# Minibinder design review: a bacterial DUF2470 domain-containing protein

Target sequence: MGALEQARSMLRRYRLGRLVAAHADRIETRAEGAHFIIDGTSGRLVMAVTRVLLELDEHTLYVPDECLPGQDEALELIVELSHEPHVSEELRDRHLAYHGHMRGGVWVCGEIVSGRFGDELFDGEDLRLVNELAECEARLCRACNGKAAELSTICHQRFGASGTVVGVDPFGLDVRVGSHVRRIEFDGRADSEAAAMAAIEQLLRGERA

Starting binder: RRRRRRRRRRRLRADLRRFHELLWQVQQELRRAIIGGGASAAALRFYRFLFRFVSREYRRARRREERALR

Modelled complex:
Amino acid sequence: MGALEQARSMLRRYRLGRLVAAHADRIETRAEGAHFIIDGTSGRLVMAVTRVLLELDEHTLYVPDECLPGQDEALELIVELSHEPHVSEELRDRHLAYHGHMRGGVWVCGEIVSGRFGDELFDGEDLRLVNELAECEARLCRACNGKAAELSTICHQRFGASGTVVGVDPFGLDVRVGSHVRRIEFDGRADSEAAAMAAIEQLLRGERA
Amino acid sequence: RRRRRRRRRRRLRADLRRFHELLWQVQQELRRAIIGGGASAAALRFYRFLFRFVSREYRRARRREERALR
């Protein structure tokens, strides 16, 4: 469906949201910026949150956060957060690559129960973005970053600054430009290492992928 | 038998849609009650209970609908 693919695209495009929770016993809400990544093997959200917010109930994640230009509606996600004291070194390294240093808090995994975009509702399972390229993602990132001149040209063209590729999925590249994560999308789906390499080479030559 | 299975699947899908919509209605009412500041602590505990109950019923309806598709 078009609406579901729009919602999935928003989750692929944005790695900064607003996490809102409610205090069960008091008339308070807590909100904080949510610098998240998606675990490519499970599709679960991974982020660091304050313990105060984690201990509240009824967590809703809004994607993107209010500060992102050009977005009229947010994707709203009902999420279940659980403390993950043993987040793998790989996931911590990916989070650092996307967002830089964590400013305290505790690691959590987020399970999407349900999503809403406009008037459309989505089951959480339909928003679980497993990355078919997860096992070769590091190789693909290294290949992109190894073509530094070509990558620099495209990043300056698109974003006005150089950047570093920090993620690859079948639909595009995640590029860290300064303190922001930006997105370069492929024209089509590239669901194998070979297809992704071909799409990357096309993009880096200045052709559409 | 085919008609009976098709009718059952439609009913289960309608139930699933109904619980899914209710989940978001309850989430929104809970959010409004907290932000609006007029709800008592007892009302907030009730909305929280209702949210958890509807969330469980939504997941249950999903499992029933999935089994019926087999």
């Amino acid at each position: 469906m078009g609406a579901l693919e729009q919602a999935r695209s928003m989750l692929r495009r944005y790695r900064l949201g607003r996490l809102v929770a409610a205090h069960a016993d008091r008339i308070e809400t807590r909100a904080e910026g949510a610098h998240f990544i998606i675990d490519g093997t499970s599709g679960r959200l991974v982020m660091a949150v304050t313990r105060v917010l984690l201990e509240l109930d009824e967590h809703t994640l809004y994607v993107p956060d209010e500060c992102l230009p050009g977005q009229d509606e947010a994707l709203e996600l009902i999420v279940e957060l659980s403390h993950e004291p043993h987040v793998s070194e790989e996931l911590r390294d990916r989070h650092l690559a996307y967002h830089g240093h964590m400013r305290g808090g505790v690691w959590v995994c987020g399970e999407i129960v349900s999503g809403r975009f406009g008037d459309e509702l989505f089951d959480g399972e339909d928003l679980r973005l497993v990355n078919e390229l997860a096992e070769c993602e590091a190789r693909l990132c290294r290949a992109c970053n190894g073509k530094a001149a070509e990558l620099s040209t495209i990043c300056h063209q698109r974003f006005g600054a150089s950047g570093t590729v920090v993620g690859v999925d079948p639909f595009g590249l995640d590029v860290r430009v300064g303190s922001h994560v930006r997105r370069i999308e492929f024209d089509g789906r590239a669901d194998s290492e070979a297809a992704a390499m071909a799409a990357i080479e096309q993009l880096l030559r200045g052709e559409r992928a | 038998r085919r008609r009976r299975r098709r009718r059952r699947r439609r009913r289960l899908r309608a139930d699933l849609r109904r619980f899914h919509e209710l989940l978001w209605q309850v989430q929104q009412e809970l959010r409004r009650a907290i932000i609006g500041g007029g709800a008592s602590a007892a009302a907030l505990r009730f909305y929280r209970f209702l949210f958890r109950f509807v969330s469980r019923e939504y997941r249950r309806a999903r499992r029933r609908e999935e089994r019926a598709l087999r």

Every structure and outcome here came from computational prediction, and none was confirmed by experiment.

## Round 1: Q27H and L69K

The binder bearing Q27H and L69K was predicted to engage the target more tightly than the starting design. On binder helix 1, histidine kept the glutamine's hydrogen bond to target T60 and its packing against target I78. Position 69, on helix 2, made no lasting contact as either residue. These contacts did not explain the gain. The variant became the incumbent, the design to beat.

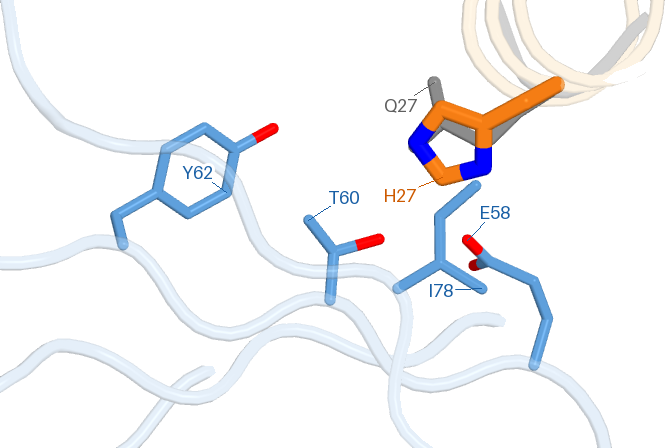
Q27H near target E58, T60, Y62 and I78, with the old side chain gray, the new one orange and target residues blue. These views use one predicted model apiece and draw its polar contacts as dashes; a bond that most other predictions lack is treated as absent in the text.

## Round 2: H20Y and H27N

The pair H20Y and H27N fell far short of the incumbent in prediction and was dropped. On helix 1, H20 had hydrogen-bonded to target S114 and rested against L121 and F122, while H27 had bridged target T60 and I78. The variant could not be placed reliably. Tyrosine may have been too bulky, or asparagine too short.

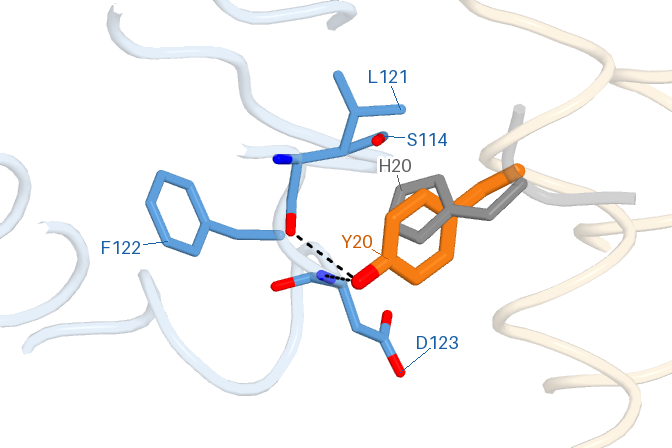
H20Y with target S114, L121, F122 and D123.

## Round 3: F51V and R62N

F51V with R62N was flagged for a large predicted affinity loss and set aside. On helix 2, F51 had lain against target E58 and I78, and R62 had formed a salt bridge with target D123. No dependable complex emerged, plausibly because valine lacked the ring's reach and asparagine the charge.

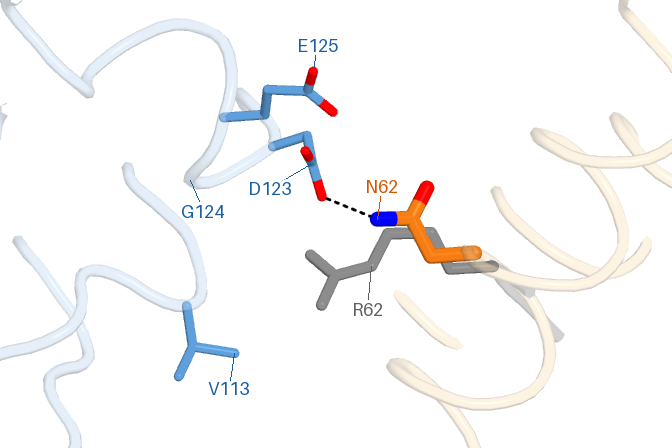
R62N with target V113, D123, G124 and E125.

## Round 4: H20F and L30Q

For H20F with L30Q, predicted binding was much lower, and the incumbent stayed. Phenylalanine could not supply H20's hydrogen bond to target S114, and glutamine put a polar group where L30, on helix 1, had leaned on target E58. With the binding mode uncertain, neither mutation could be singled out.

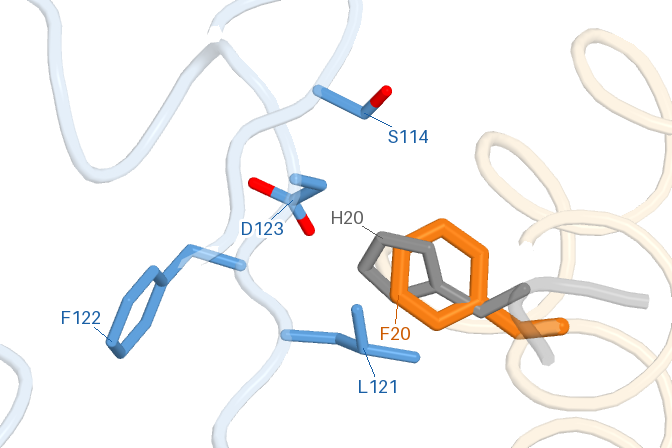
H20F with target S114, L121, F122 and D123.

## Round 5: R11E and R62Q

Versus the incumbent, the R11E and R62Q variant was predicted to be the weaker binder, and it was discarded. Position 11, on helix 1, had no stable contact before or after. Q62 only grazed target D123, where arginine had formed a salt bridge, and binder R31 traded its hydrogen bond to target Y62 for one to the E58 backbone. As in round 3, losing the charge at 62 was a likely cost.

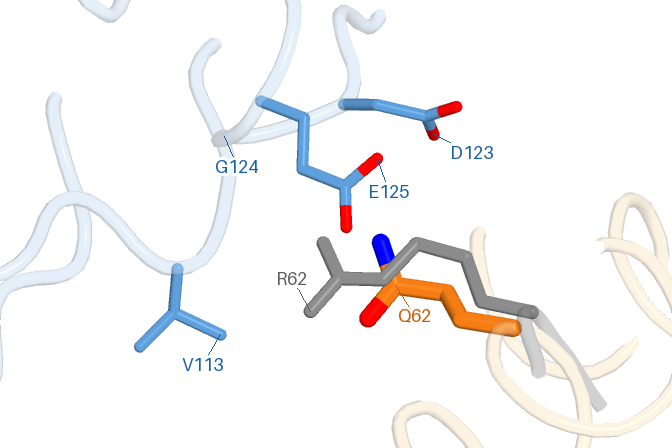
R62Q with target V113, D123, G124 and E125.

## Round 6: W24V and Y58A

The binder bearing W24V and Y58A was modelled as engaging the target far less tightly than the incumbent and was not kept. W24, on helix 1, had spread across target E76, I78, S114, G115, R116 and L121, hydrogen-bonding to S114. Y58, on helix 2, had touched target V113 and hydrogen-bonded to D123. The variant lacked a credible placement, presumably because small side chains could replace neither the rings nor their polar groups.

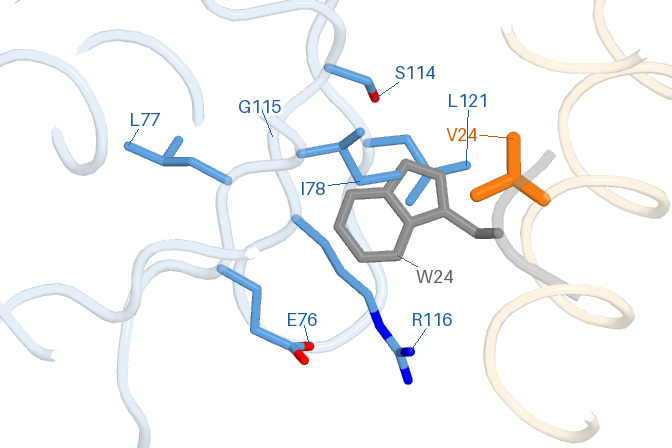
W24V, with the variant laid onto the earlier design's pose, beside target E76, L77, I78, S114, G115, R116 and L121.

## Round 7: L30F and I35R

The pair L30F and I35R roughly matched the incumbent in prediction and was not adopted. F30 extended the leucine's contact with target E58 to A22 and A24, while R35, on helix 1, lost the isoleucine's faint touch on target T29. New contacts elsewhere, including a salt bridge from binder R45 to target D25, brought no net benefit. Position 30 apparently had room for a ring.

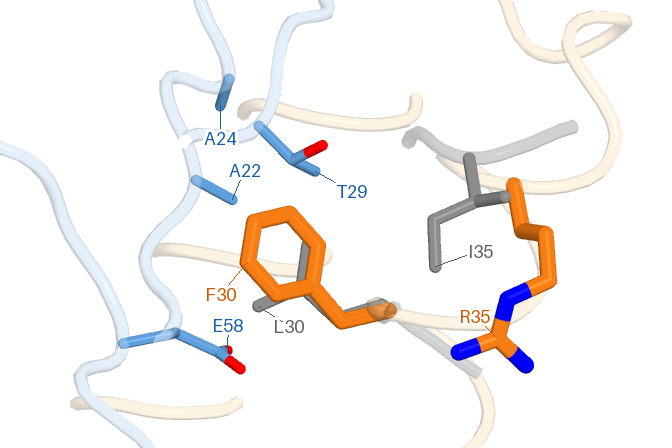
L30F and I35R with target A22, A24, T29 and E58.

## Round 8: R31E and R48K

R31E with R48K was flagged as making little difference to predicted affinity, so the incumbent stayed. On helix 1, E31 kept the hydrogen bond to target Y62 but brought a negative charge near target E76. On helix 2, K48 retained contact with target A24, reached E58, and hydrogen-bonded to the backbone of H23 and A24. Those additions may have offset the repulsion.

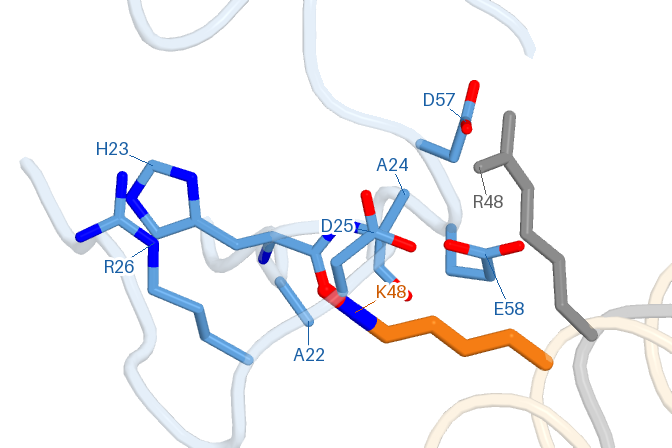
R48K with target A22, H23, A24, D25, R26, D57 and E58.

## Round 9: F51Y and R59H

For F51Y with R59H, computed binding was much lower, and both mutations were dropped. Tyrosine added a hydroxyl to the ring that had sat against target E58 and I78. Histidine, shorter and mostly neutral, was a poor stand-in for R59 on helix 2, which had formed a salt bridge with target E80. Either could have mattered, as no trustworthy complex was obtained.

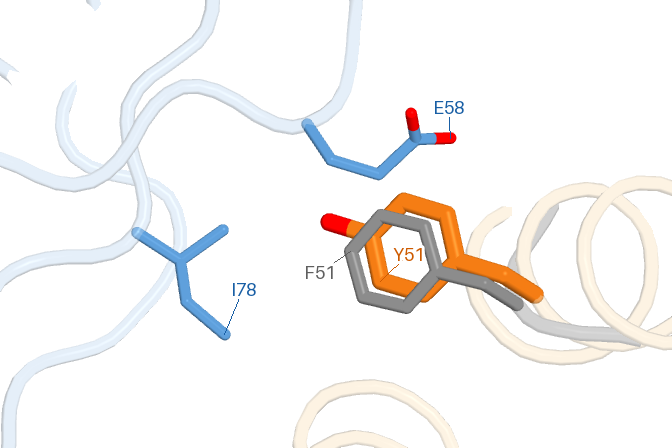
F51Y with target E58 and I78.

## Round 10: E21V and L44A

Versus the incumbent, the E21V and L44A variant was predicted to be the stronger binder, and it took over. Position 21, on helix 1, only brushed target L121 as either residue. On helix 2, A44 met target A24, whereas leucine had met I27. Binder I34 gained packing against both, and binder H27 against target E58. The smaller side chain may have let the helices settle closer, although removing an acid near an acidic target could also have helped.

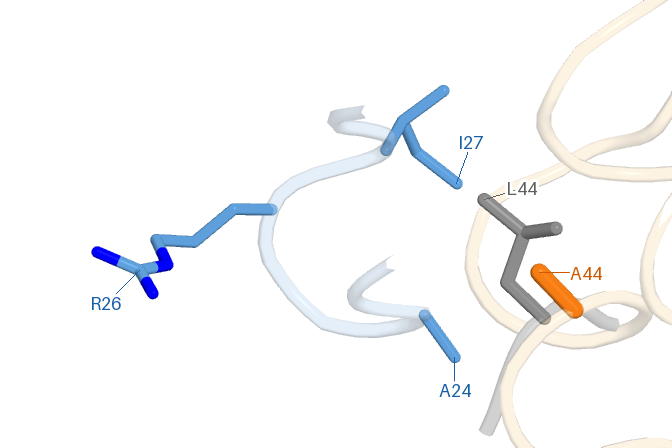
L44A with target A24, R26 and I27.

## Round 11: H20V and R59H

The binder bearing H20V and R59H was predicted to engage the target far less tightly than the incumbent and was rejected. V20 held none of the histidine's contacts. H59 gave up target E80 and instead lay against V113, S114 and D123, hydrogen-bonding to D123 and the V113 backbone. The binder shifted: its W24 left target S114 and its L23 left target I78. New contacts from binder R48 and R52 evidently did not compensate.

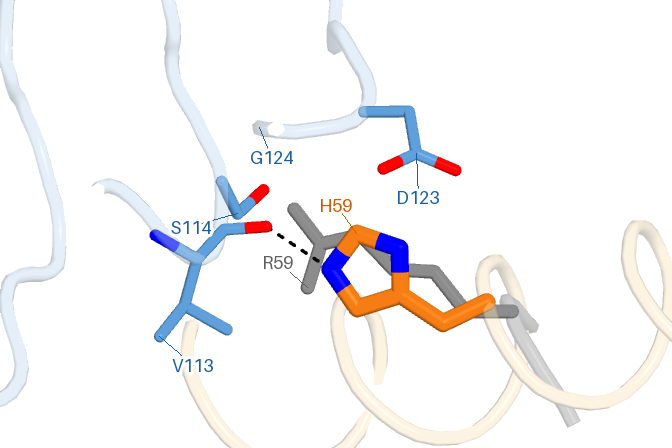
R59H, with the old binder laid onto the new pose, beside target V113, S114, D123 and G124.

## Round 12: L30V and R31E

The pair L30V and R31E underperformed the incumbent by a wide predicted margin and was dropped. V30 lost contact with target E58, as did binder H27. E31 exchanged arginine's hydrogen bond to target T60 for one to Y62, again close to the acidic E76. R31E had been tolerated in round 8, which cast suspicion on the short valine, but its partner mutation and the incumbent both differed there.

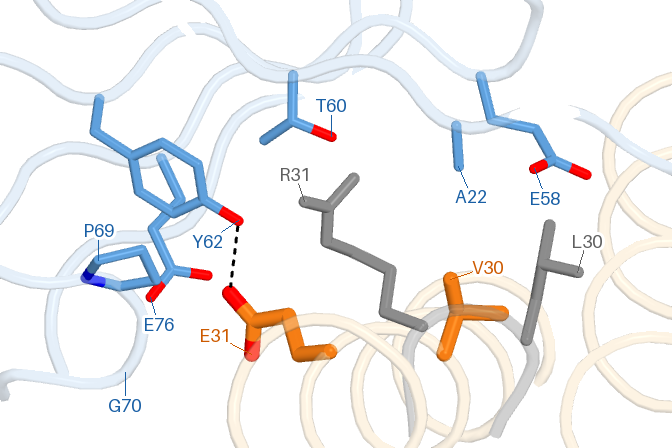
R31E and L30V with target A22, E58, T60, Y62, P69, G70 and E76.

## Round 13: A41P and E66R

A41P with E66R was flagged for a predicted affinity gain and became the incumbent. Both sat on helix 2. E66 had made no persistent contact, whereas R66 formed salt bridges with target D123 and E125. P41 only skimmed target A24, D25 and I27, where alanine had packed against I27. Reversing the charge beside an acidic patch was the likelier cause, though it was not tested alone.

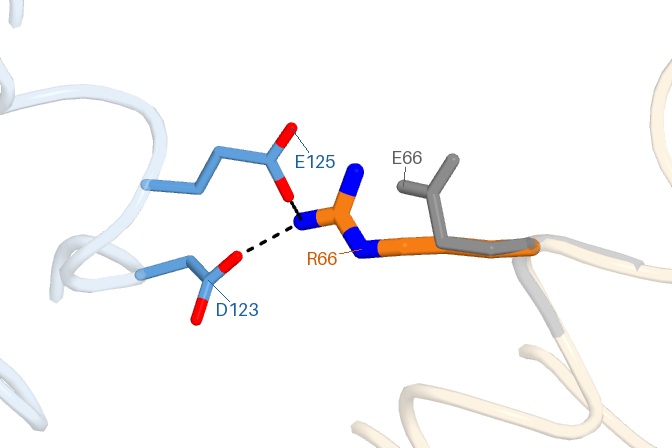
E66R with target D123 and E125.

## Round 14: Q28W and I34H

For Q28W with I34H, predicted binding was lower, and the incumbent stayed. On helix 1, W28 reached target R116, where glutamine had held no contact. H34 kept the isoleucine's packing on target A22, I27 and E28, swapped A24 for T29, and hydrogen-bonded to the H23 and R26 backbone. However, binder H27 moved its hydrogen bond from target T60 to E76, and binder I35 and A44 lost packing. The additions seemed to come at the expense of the existing fit.

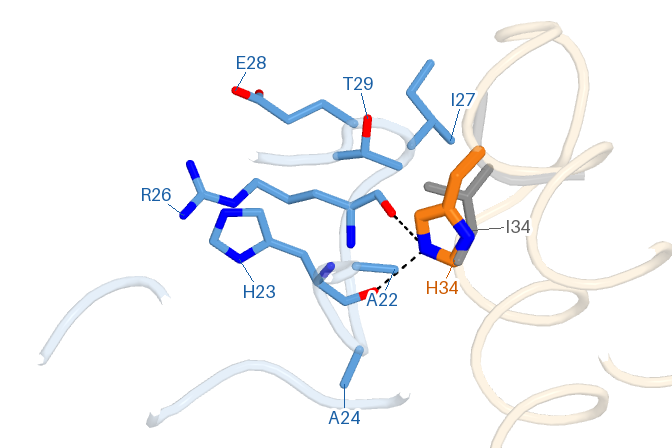
I34H with target A22, H23, A24, R26, I27, E28 and T29.

## Round 15: H20N and W24S

Versus the incumbent, the H20N and W24S variant was predicted to be a far weaker binder, and it was abandoned. Both original residues had hydrogen-bonded to target S114 and touched L121. The variant found no convincing placement. The replacements were still polar, but serine could hardly cover the tryptophan's broad footprint.

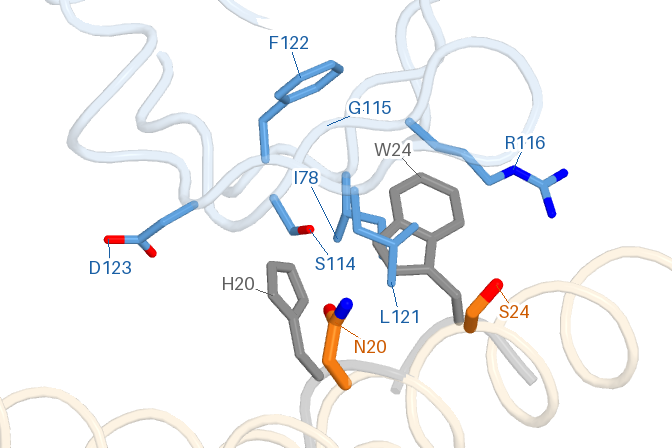
W24S and H20N, with the variant laid onto the earlier design's pose, beside target I78, S114, G115, R116, L121, F122 and D123.

## Round 16: H20N and R59K

The binder bearing H20N and R59K was predicted to engage the target more tightly than the incumbent and replaced it. N20 kept the hydrogen bond to target S114 and the packing on L121, though not F122. K59 preserved the salt bridge to target E80. Binder V21, P41 and R62 gained contacts with target L121, I27 and the V113 backbone respectively, while R66 lost its packing on target E125. The gain could not be assigned to either mutation, but asparagine's acceptability here pointed to W24S as the problem in round 15.

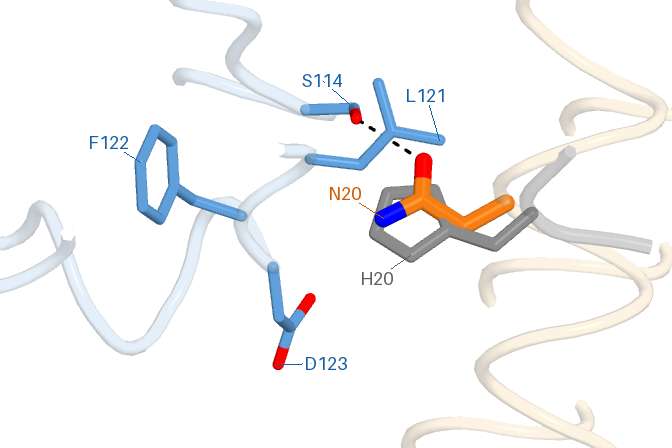
H20N with target S114, L121, F122 and D123.

## The resulting design

The round 16 variant was the best overall, with a confidently modelled interface and a predicted standing far above the start. It carried Q27H, L69K, E21V, L44A, A41P, E66R, H20N and R59K.

Final binder: RRRRRRRRRRRLRADLRRFNVLLWQVHQELRRAIIGGGASPAAARFYRFLFRFVSREYKRARRRERRAKR

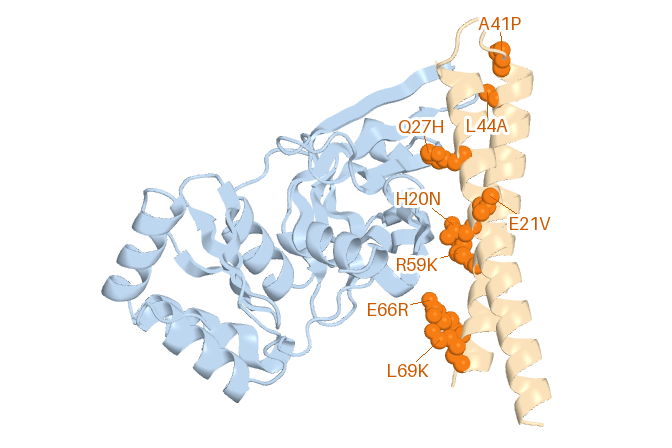
The whole final complex, with the target pale blue, the binder pale orange and side chains that differ from the start as orange spheres.

## What the predictions favored

Mutations always came in pairs, so these preferences are inferences. On binder helix 1, the predictions favored tryptophan at 24, covering the target strands around I78 and S114. Position 20 suited a compact hydrogen-bonding residue, asparagine or histidine, facing target S114. Binder H27 paired polar contact at target T60 with packing on I78, position 30 accepted leucine or phenylalanine against target E58, and binder I34 fitted target A22, A24 and I27.

On helix 2, they favored keeping F51 against target I78 and Y58 beside target V113 and D123, with a small residue at 44. Long, positive side chains matched the target's acids: binder 48 and 52 at D57, binder 59 at E80, and binder 62 and 66 around D123.

The changes to avoid, each seen only in variants predicted to be worse, were shrinking W24 or Y58, replacing F51, placing tyrosine, phenylalanine or valine at 20, placing valine or glutamine at 30, and removing the positive charge at 59 or 62. Extra contacts were no guarantee of improvement, especially when established ones were displaced.